Designing a minibinder against a RelE family toxin

The site on this type II toxin-antitoxin RelE family toxin from Enterobacterales poses a mixed chemical problem. Leucine, valine and aromatic side chains lie among arginines, lysines and several acids, so a binder must cover greasy patches while accommodating the charges beside them. All structures and binding outcomes here come from a prediction model, not from measurement.

Target sequence: MLNTIVTTPRFERKIDLLDNRLSHLFIEKLKKLETDNLSSIFEQSEKLNGFSETHLWITRISNDYRLIFRIADKNEIELIDIVSRHVLSKFGKERK

Starting binder: SEEEEEERIERLFEIVERKDEEGLREYADEFDKMGSDELFEIRMILFDLAEELYAKGEYELQRIVEDLEEDVKRRVRSR

Predicted starting complex, target first:
């Protein structure tokens, strides 16, 4: 594993809402985040602009869902949220 | 159809943007038209929406959205 994955209590509660299919897709993405180098991760991700933090990124889990994560120092990836593209479109634009 | 699903989601956001509390309560009528996959998706959206409304200080809208999520939860369990 190249990267240490960390979560929050809020993120863990979000995981509990996932159905089996989305849980499986999340686990597949998690394995890639643990094993891929950062260059590969960034190639499959978009930077989340408009926040004060410069380390927030978005990657796809499925057609409708995105994983928000941040890069901390020395190969630590903090999982922030799993959001619907609909919610991200409405509230992400508002914050910009 | 997918178009109908997208339109239902867009109407939910429009109701919330207008702060239409009665329209939001009436949105529960849409759940009768939704299959299991739609109900799962709308539940995820309602969860996120309640958190965003709380962050904005819209507590009455937040409570209504929480009641809607609970309604969806009951419908999923009944199937």
């Amino acid at each position: 594993m190249l990267n240490t994955i960390v979560t929050t209590p809020r993120f863990e509660r979000k995981i509990d809402l996932l159905d089996n299919r989305l849980s499986h897709l999340f686990i597949e993405k998690l394995k890639k985040l643990e094993t891929d180098n950062l260059s590969s991760i960034f190639e499959q991700s978009e930077k989340l602009n408009g926040f004060s933090e410069t380390h927030l990124w978005i990657t796809r889990i499925s057609n409708d869902y995105r994983l928000i994560f941040r890069i901390a120092d020395k190969n630590e990836i903090e999982l922030i949220d799993i959001v619907s593209r609909h919610v991200l479109s409405k509230f992400g634009k508002e914050r910009k | 159809s997918e178009e109908e699903e997208e339109e239902r989601i867009e109407r939910l956001f429009e109701i919330v943007e207008r702060k239409d509390e009665e329209g939001l309560r009436e949105y529960a009528d849409e759940f009768d038209k939704m299959g299991s996959d739609e109900l799962f998706e709308i539940r995820m959206i309602l969860f996120d929406l309640a958190e965003e409304l709380y962050a904005k200080g819209e507590y009455e809208l937040q409570r209504i959205v929480e009641d809607l999520e609970e309604d969806v939860k009951r419908r999923v369990r009944s199937r």

The 79-residue binder meets the target through helices 1 and 3. Each mutant is built on the incumbent, the best design so far, and compared with it. Substitutions always refer to the binder.

Problem. Predict the direction in which Ile9Ser shifts affinity for the target.

Solution. Downward; predicted affinity drops. Ile9, in helix 1, rests against target His86, whereas serine finds no steady partner. Binder Glu6 also loses its salt bridge to target Arg85 and its hydrogen bond to His86. New contacts from helix 3 apparently do not compensate.

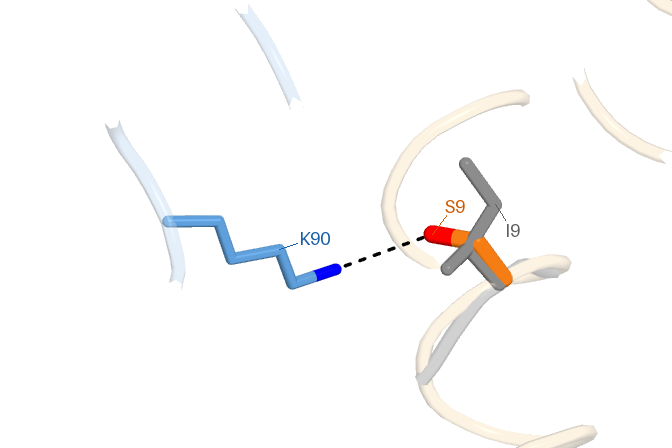
Ile9Ser near target Lys90, with the old binder laid onto the new pose; old side chains are gray, new ones orange and target residues blue. Dashes in these pictures mark polar contacts in a single prediction; the text goes by what most predictions agree on, which may be fewer bonds.

Problem. Would Glu5Lys make the binder better?

Solution. Probably not; predicted binding looks unchanged. Glu5, in helix 1, has no lasting target contact. Lysine pairs with target Asp64 but also approaches the positive Arg85, so attraction and repulsion may cancel.

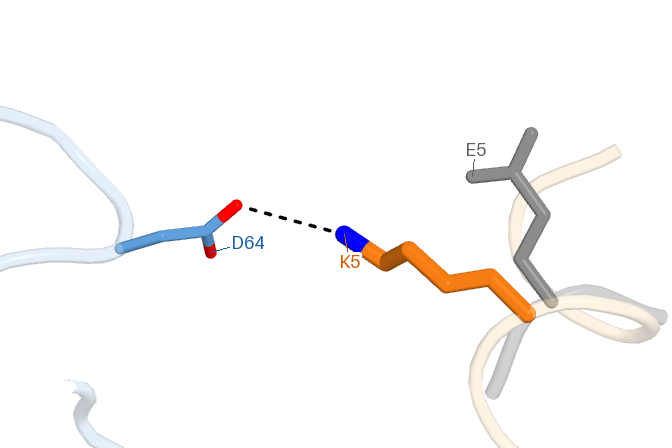
Glu5Lys beside target Asp64.

Problem. How does Phe13Tyr/Asp48Glu stack up against the incumbent on binding?

Solution. Behind it, by prediction. Phe13, in helix 1, nestles among target His86, Val87, Lys90 and Phe91. Asp48, in helix 3, pairs with target Lys14 and touches Val87. The model cannot place the mutant reliably, and either the added hydroxyl or the longer acid could be responsible.

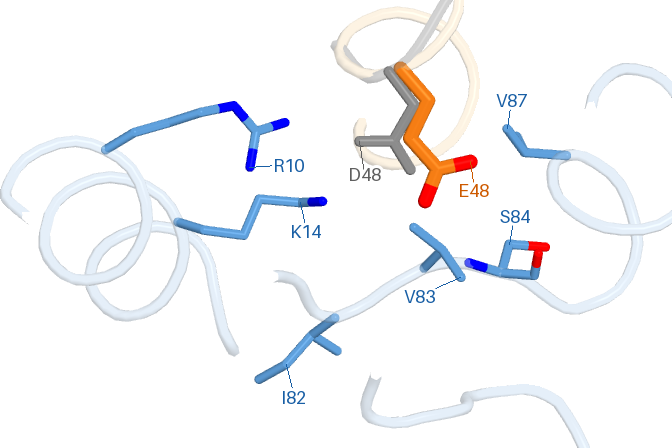
Asp48Glu laid onto the earlier pose, among target Arg10, Lys14, Val83 and Val87.

Problem. Which way does Phe13Tyr/Phe47Gln move affinity?

Solution. Downward; affinity is expected to fall. Phe47, in helix 3, lies against target Lys14 and Leu17, and glutamine offers them less nonpolar surface. No dependable pose emerges. Tyr13 is common to this mutant and the previous one, which makes it suspect, but it is never tested alone.

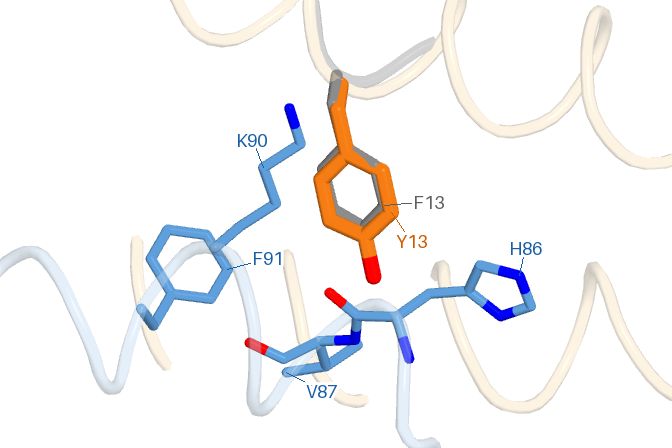
Phe13Tyr laid onto the earlier pose, with target His86, Val87, Lys90 and Phe91.

Problem. Would Phe47Glu/Glu52Tyr improve the binder?

Solution. Probably not; predicted binding looks far worse. A charge replaces the ring beside target Leu17, while a bulky ring replaces Glu52, which touches target Phe91 and pairs with Arg95 from helix 3. The pose becomes uncertain, and the two effects cannot be separated.

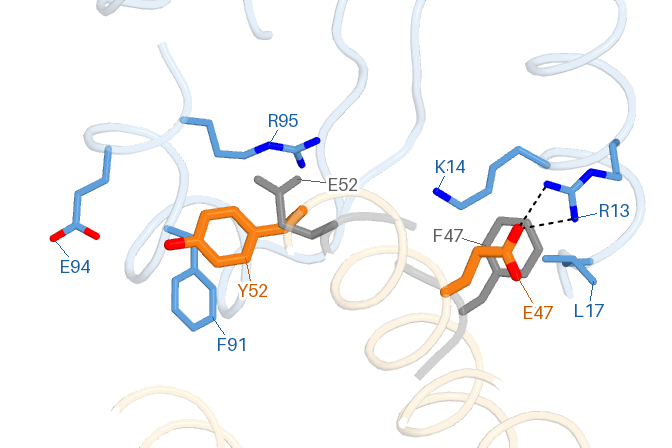
Phe47Glu/Glu52Tyr with target Lys14, Leu17, Phe91 and Arg95.

Problem. How does Ile45Tyr compare with the incumbent?

Solution. Far behind it in predicted binding. Ile45, in helix 3, sits against target Val87. The mutant has no convincing placement, which suggests that a long, polar-tipped ring does not fit where the compact isoleucine does.

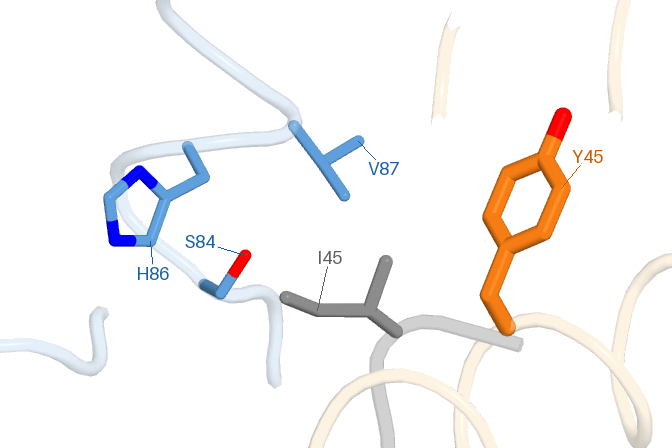
Ile45Tyr near target Ser84, His86 and Val87.

Problem. Predict how Asp48Tyr shifts affinity.

Solution. Sharply downward, the model predicts. Tyrosine removes a negative charge from near target Asp81, but it also forfeits the salt bridge to Lys14 and adds bulk beside Val87. With no reliable pose to inspect, lost charge and crowding are both plausible causes.

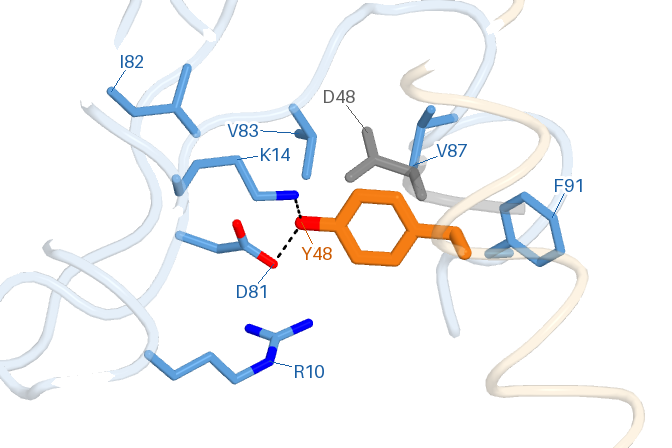
Asp48Tyr amid target Arg10, Lys14, Asp81 and Val87.

Problem. Would Glu41Ile/Arg43Gln make a better binder?

Solution. Probably not; computed binding looks worse. In helix 3, isoleucine removes the like-charge encounter between Glu41 and target Asp64 but only grazes Tyr65. Position 43 brushes target Leu17 before and after, and binder Glu6 stops packing against target His86. These small changes do not clearly explain the decline.

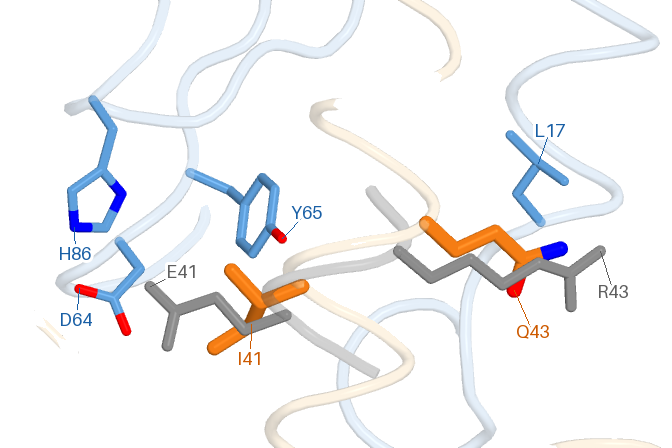
Glu41Ile/Arg43Gln with target Leu17, Asp64, Tyr65 and His86.

Problem. Where does Met44Arg/Phe47Ile stand against the incumbent?

Solution. Far behind it, as modelled, with no trustworthy pose. Met44, in helix 3, fits among target Lys14, Leu17, Leu18 and Tyr65. Arginine would bring a positive charge into that largely nonpolar patch, next to a lysine, while isoleucine shrinks the neighboring contact surface. Either or both may matter.

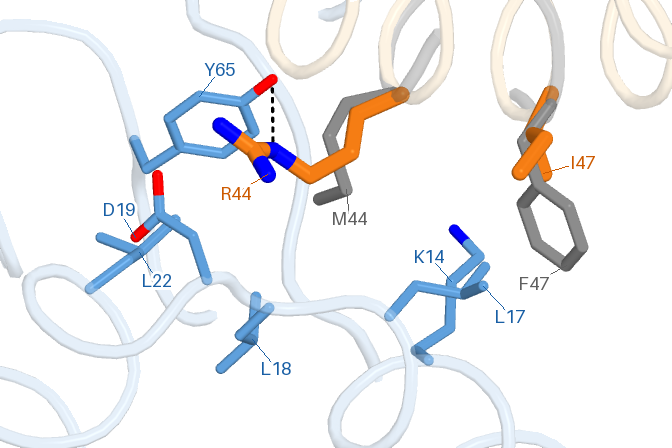
Met44Arg/Phe47Ile facing target Lys14, Leu17, Leu18 and Tyr65.

Problem. In which direction does Glu52Ile shift affinity?

Solution. Upward; predicted affinity rises greatly. Position 52 gives up its salt bridge to target Arg95 and keeps its contact with Phe91. A compact hydrocarbon probably suits that ring better than a carboxylate, which is costly to shield from water. Binder Glu17 also gains a salt bridge to target Lys90, though the same pairing appears in Glu5Lys without a net benefit. This mutant becomes the incumbent.

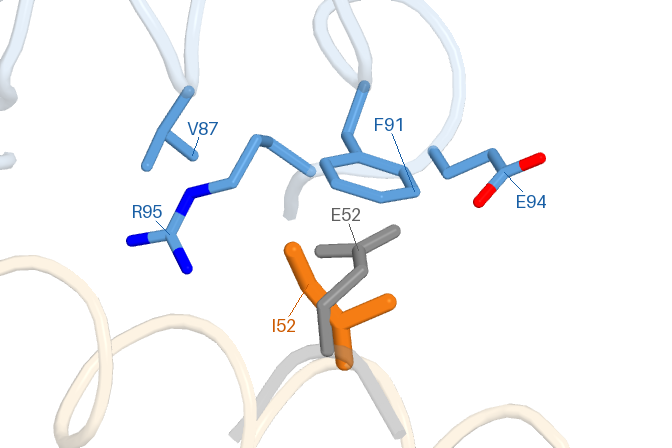
Glu52Ile with target Val87, Phe91, Glu94 and Arg95.

Problem. Would Glu17Asp/Glu51Asp make the binder better?

Solution. Probably, yes; predicted binding improves. Asp17, in helix 1, keeps the salt bridge to target Lys90, and Asp51, in helix 3, keeps the one to Arg10. Both lose their packing against those partners, and the link from position 51 to target Arg95 goes too. Shorter acids may lose less freedom on binding, but the contacts do not explain the gain or show which substitution supplies it. Both are carried forward, with Ile52, in the new incumbent.

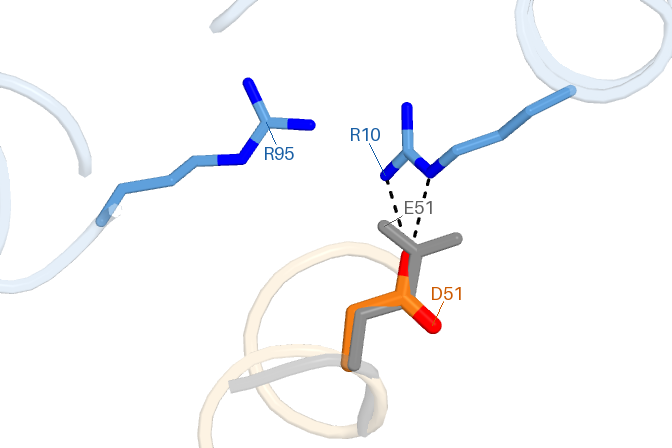
Glu51Asp with target Arg10 and Arg95.

Problem. How does Glu14Asp/Glu26Ala stack up against the incumbent?

Solution. Roughly level in predicted binding. These positions, in helices 1 and 2, have no steady target contact before or after, which probably explains the indifference. The incumbent stays.

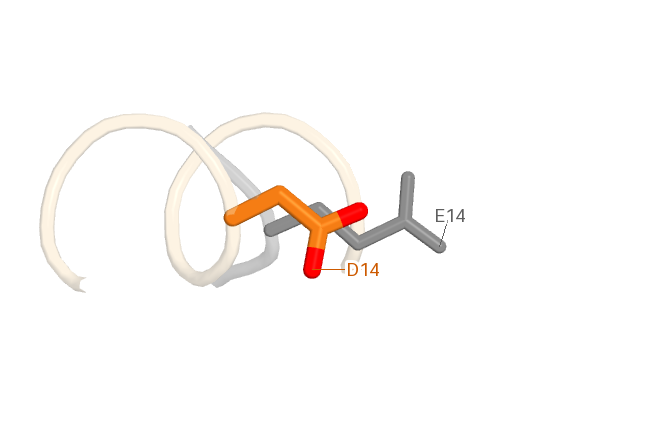
Glu14Asp, with no target residue near enough to draw.

Problem. Predict the effect of Asp48Met on affinity.

Solution. Steeply downward; predicted affinity drops and the pose is uncertain. In the incumbent, Asp48 pairs with both target Arg10 and Lys14. Methionine is flexible and could suit Val87, but it cannot form salt bridges. Together with the tyrosine and glutamate mutants, this suggests a need for an acid, and perhaps a short one.

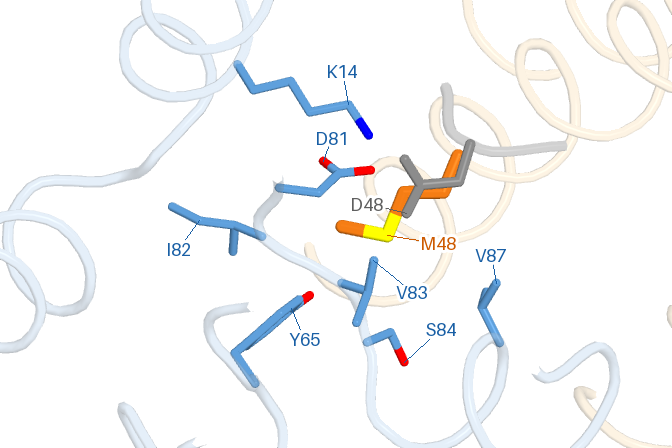
Asp48Met among target Lys14, Tyr65, Asp81 and Val87.

Problem. Would Phe47Tyr improve the binder?

Solution. Probably not; predicted binding looks unchanged. Tyrosine preserves the packing against target Lys14 and Leu17, although binder Asp48 loses its bridge to target Arg10. The ring seems to be what counts, with room for a hydroxyl. Phe47 is retained.

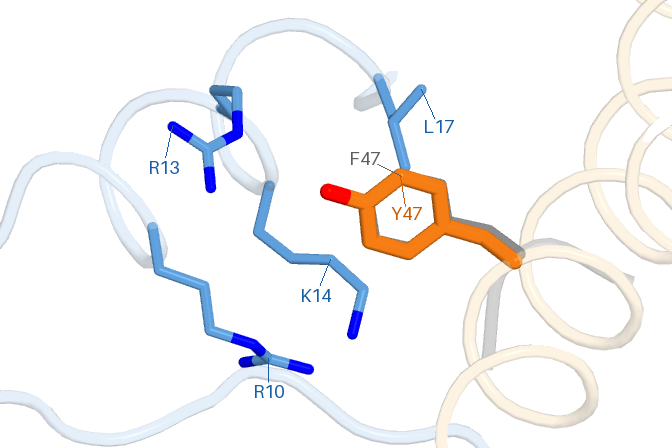
Phe47Tyr with target Arg10, Arg13, Lys14 and Leu17.

Problem. How does Glu41Leu compare with the incumbent?

Solution. Roughly level, by prediction. Leucine removes the repulsion with target Asp64 and packs against Tyr65 and His86, which binder Ile45 now also reaches. However, binder Glu6 loses its packing on His86, and Asp48 its bridge to target Arg10. The gains and losses may offset each other, and Glu41 stays.

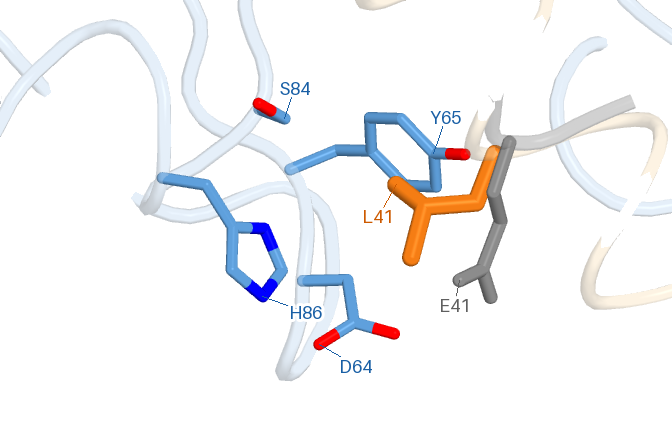
Glu41Leu with target Asp64, Tyr65, Ser84 and His86.

Problem. Which way does Arg11Lys shift affinity?

Solution. Neither direction; predicted affinity holds steady. This helix 1 position keeps its positive charge, and neither side chain engages the target consistently. The substitution is not kept.

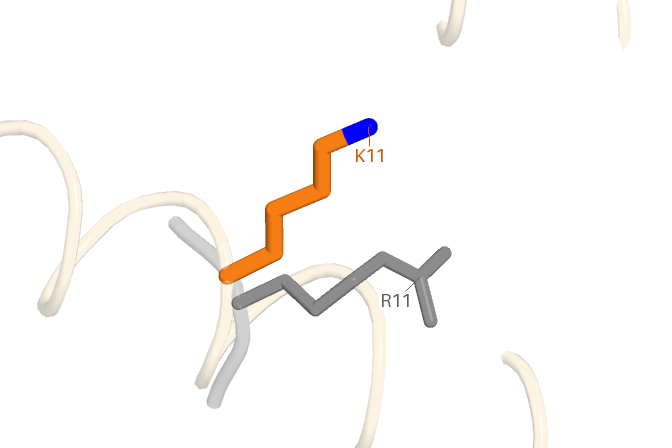
Arg11Lys, with no target residue within drawing range.

Problem. Would Ser78Ala make the binder better?

Solution. Probably not; modelled binding looks the same. Position 78, in helix 4, has no steady target contact with or without its hydroxyl, so the incumbent stands.

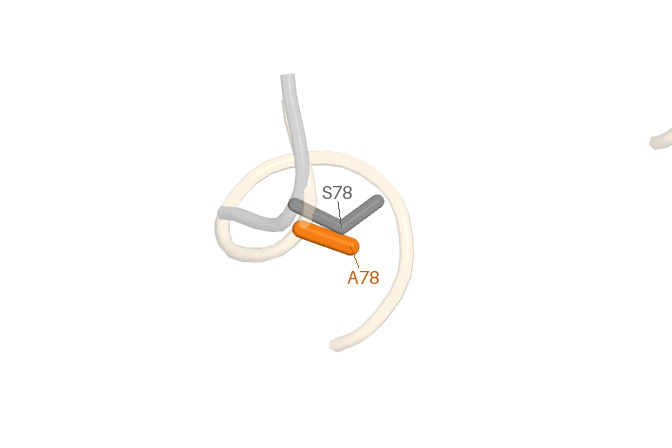
Ser78Ala, with no target residue close enough to show.

The best design overall is Glu17Asp/Glu51Asp/Glu52Ile. It is predicted to bind far better than the starting binder, and its interface is modelled with confidence.

Final binder: SEEEEEERIERLFEIVDRKDEEGLREYADEFDKMGSDELFEIRMILFDLADILYAKGEYELQRIVEDLEEDVKRRVRSR

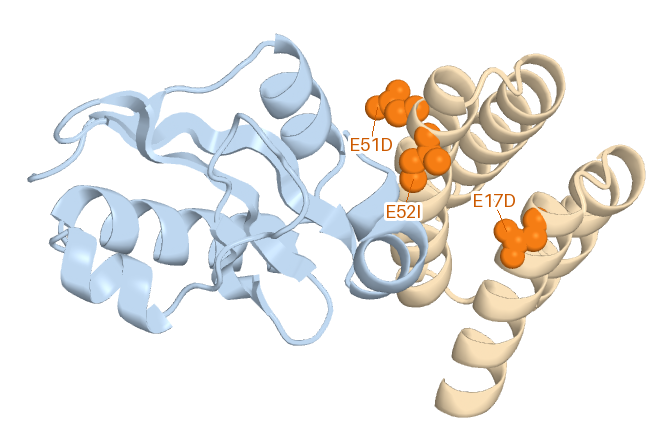
The final complex, with the target pale blue, the binder pale orange and side chains that differ from the start as orange spheres.

The predictions favor nonpolar side chains over two patches of this target. Binder Phe40, Met44 and an aromatic ring at 47 cover the patch formed by target Lys14, Leu17, Leu18, Leu22 and Tyr65. Binder Ile9, Phe13, Ile45, Leu49 and Ile52 cover target His86, Val87 and Phe91, with isoleucine in place of glutamate at 52 giving the clearest gain. Around these patches, the models favor acids facing the target's positive charges: Asp48 at Arg10 and Lys14, Asp51 at Arg10, Asp17 at Lys90 and Glu6 at Arg85.

The predictions argue against serine at 9, tyrosine at 45 and larger uncharged residues at 48. Tyrosine at 13, arginine at 44 and nonaromatic residues at 47 also warrant caution, though they appear only in double mutants. Relieving the like-charge contact at 41, or altering positions away from the interface, brings no predicted gain.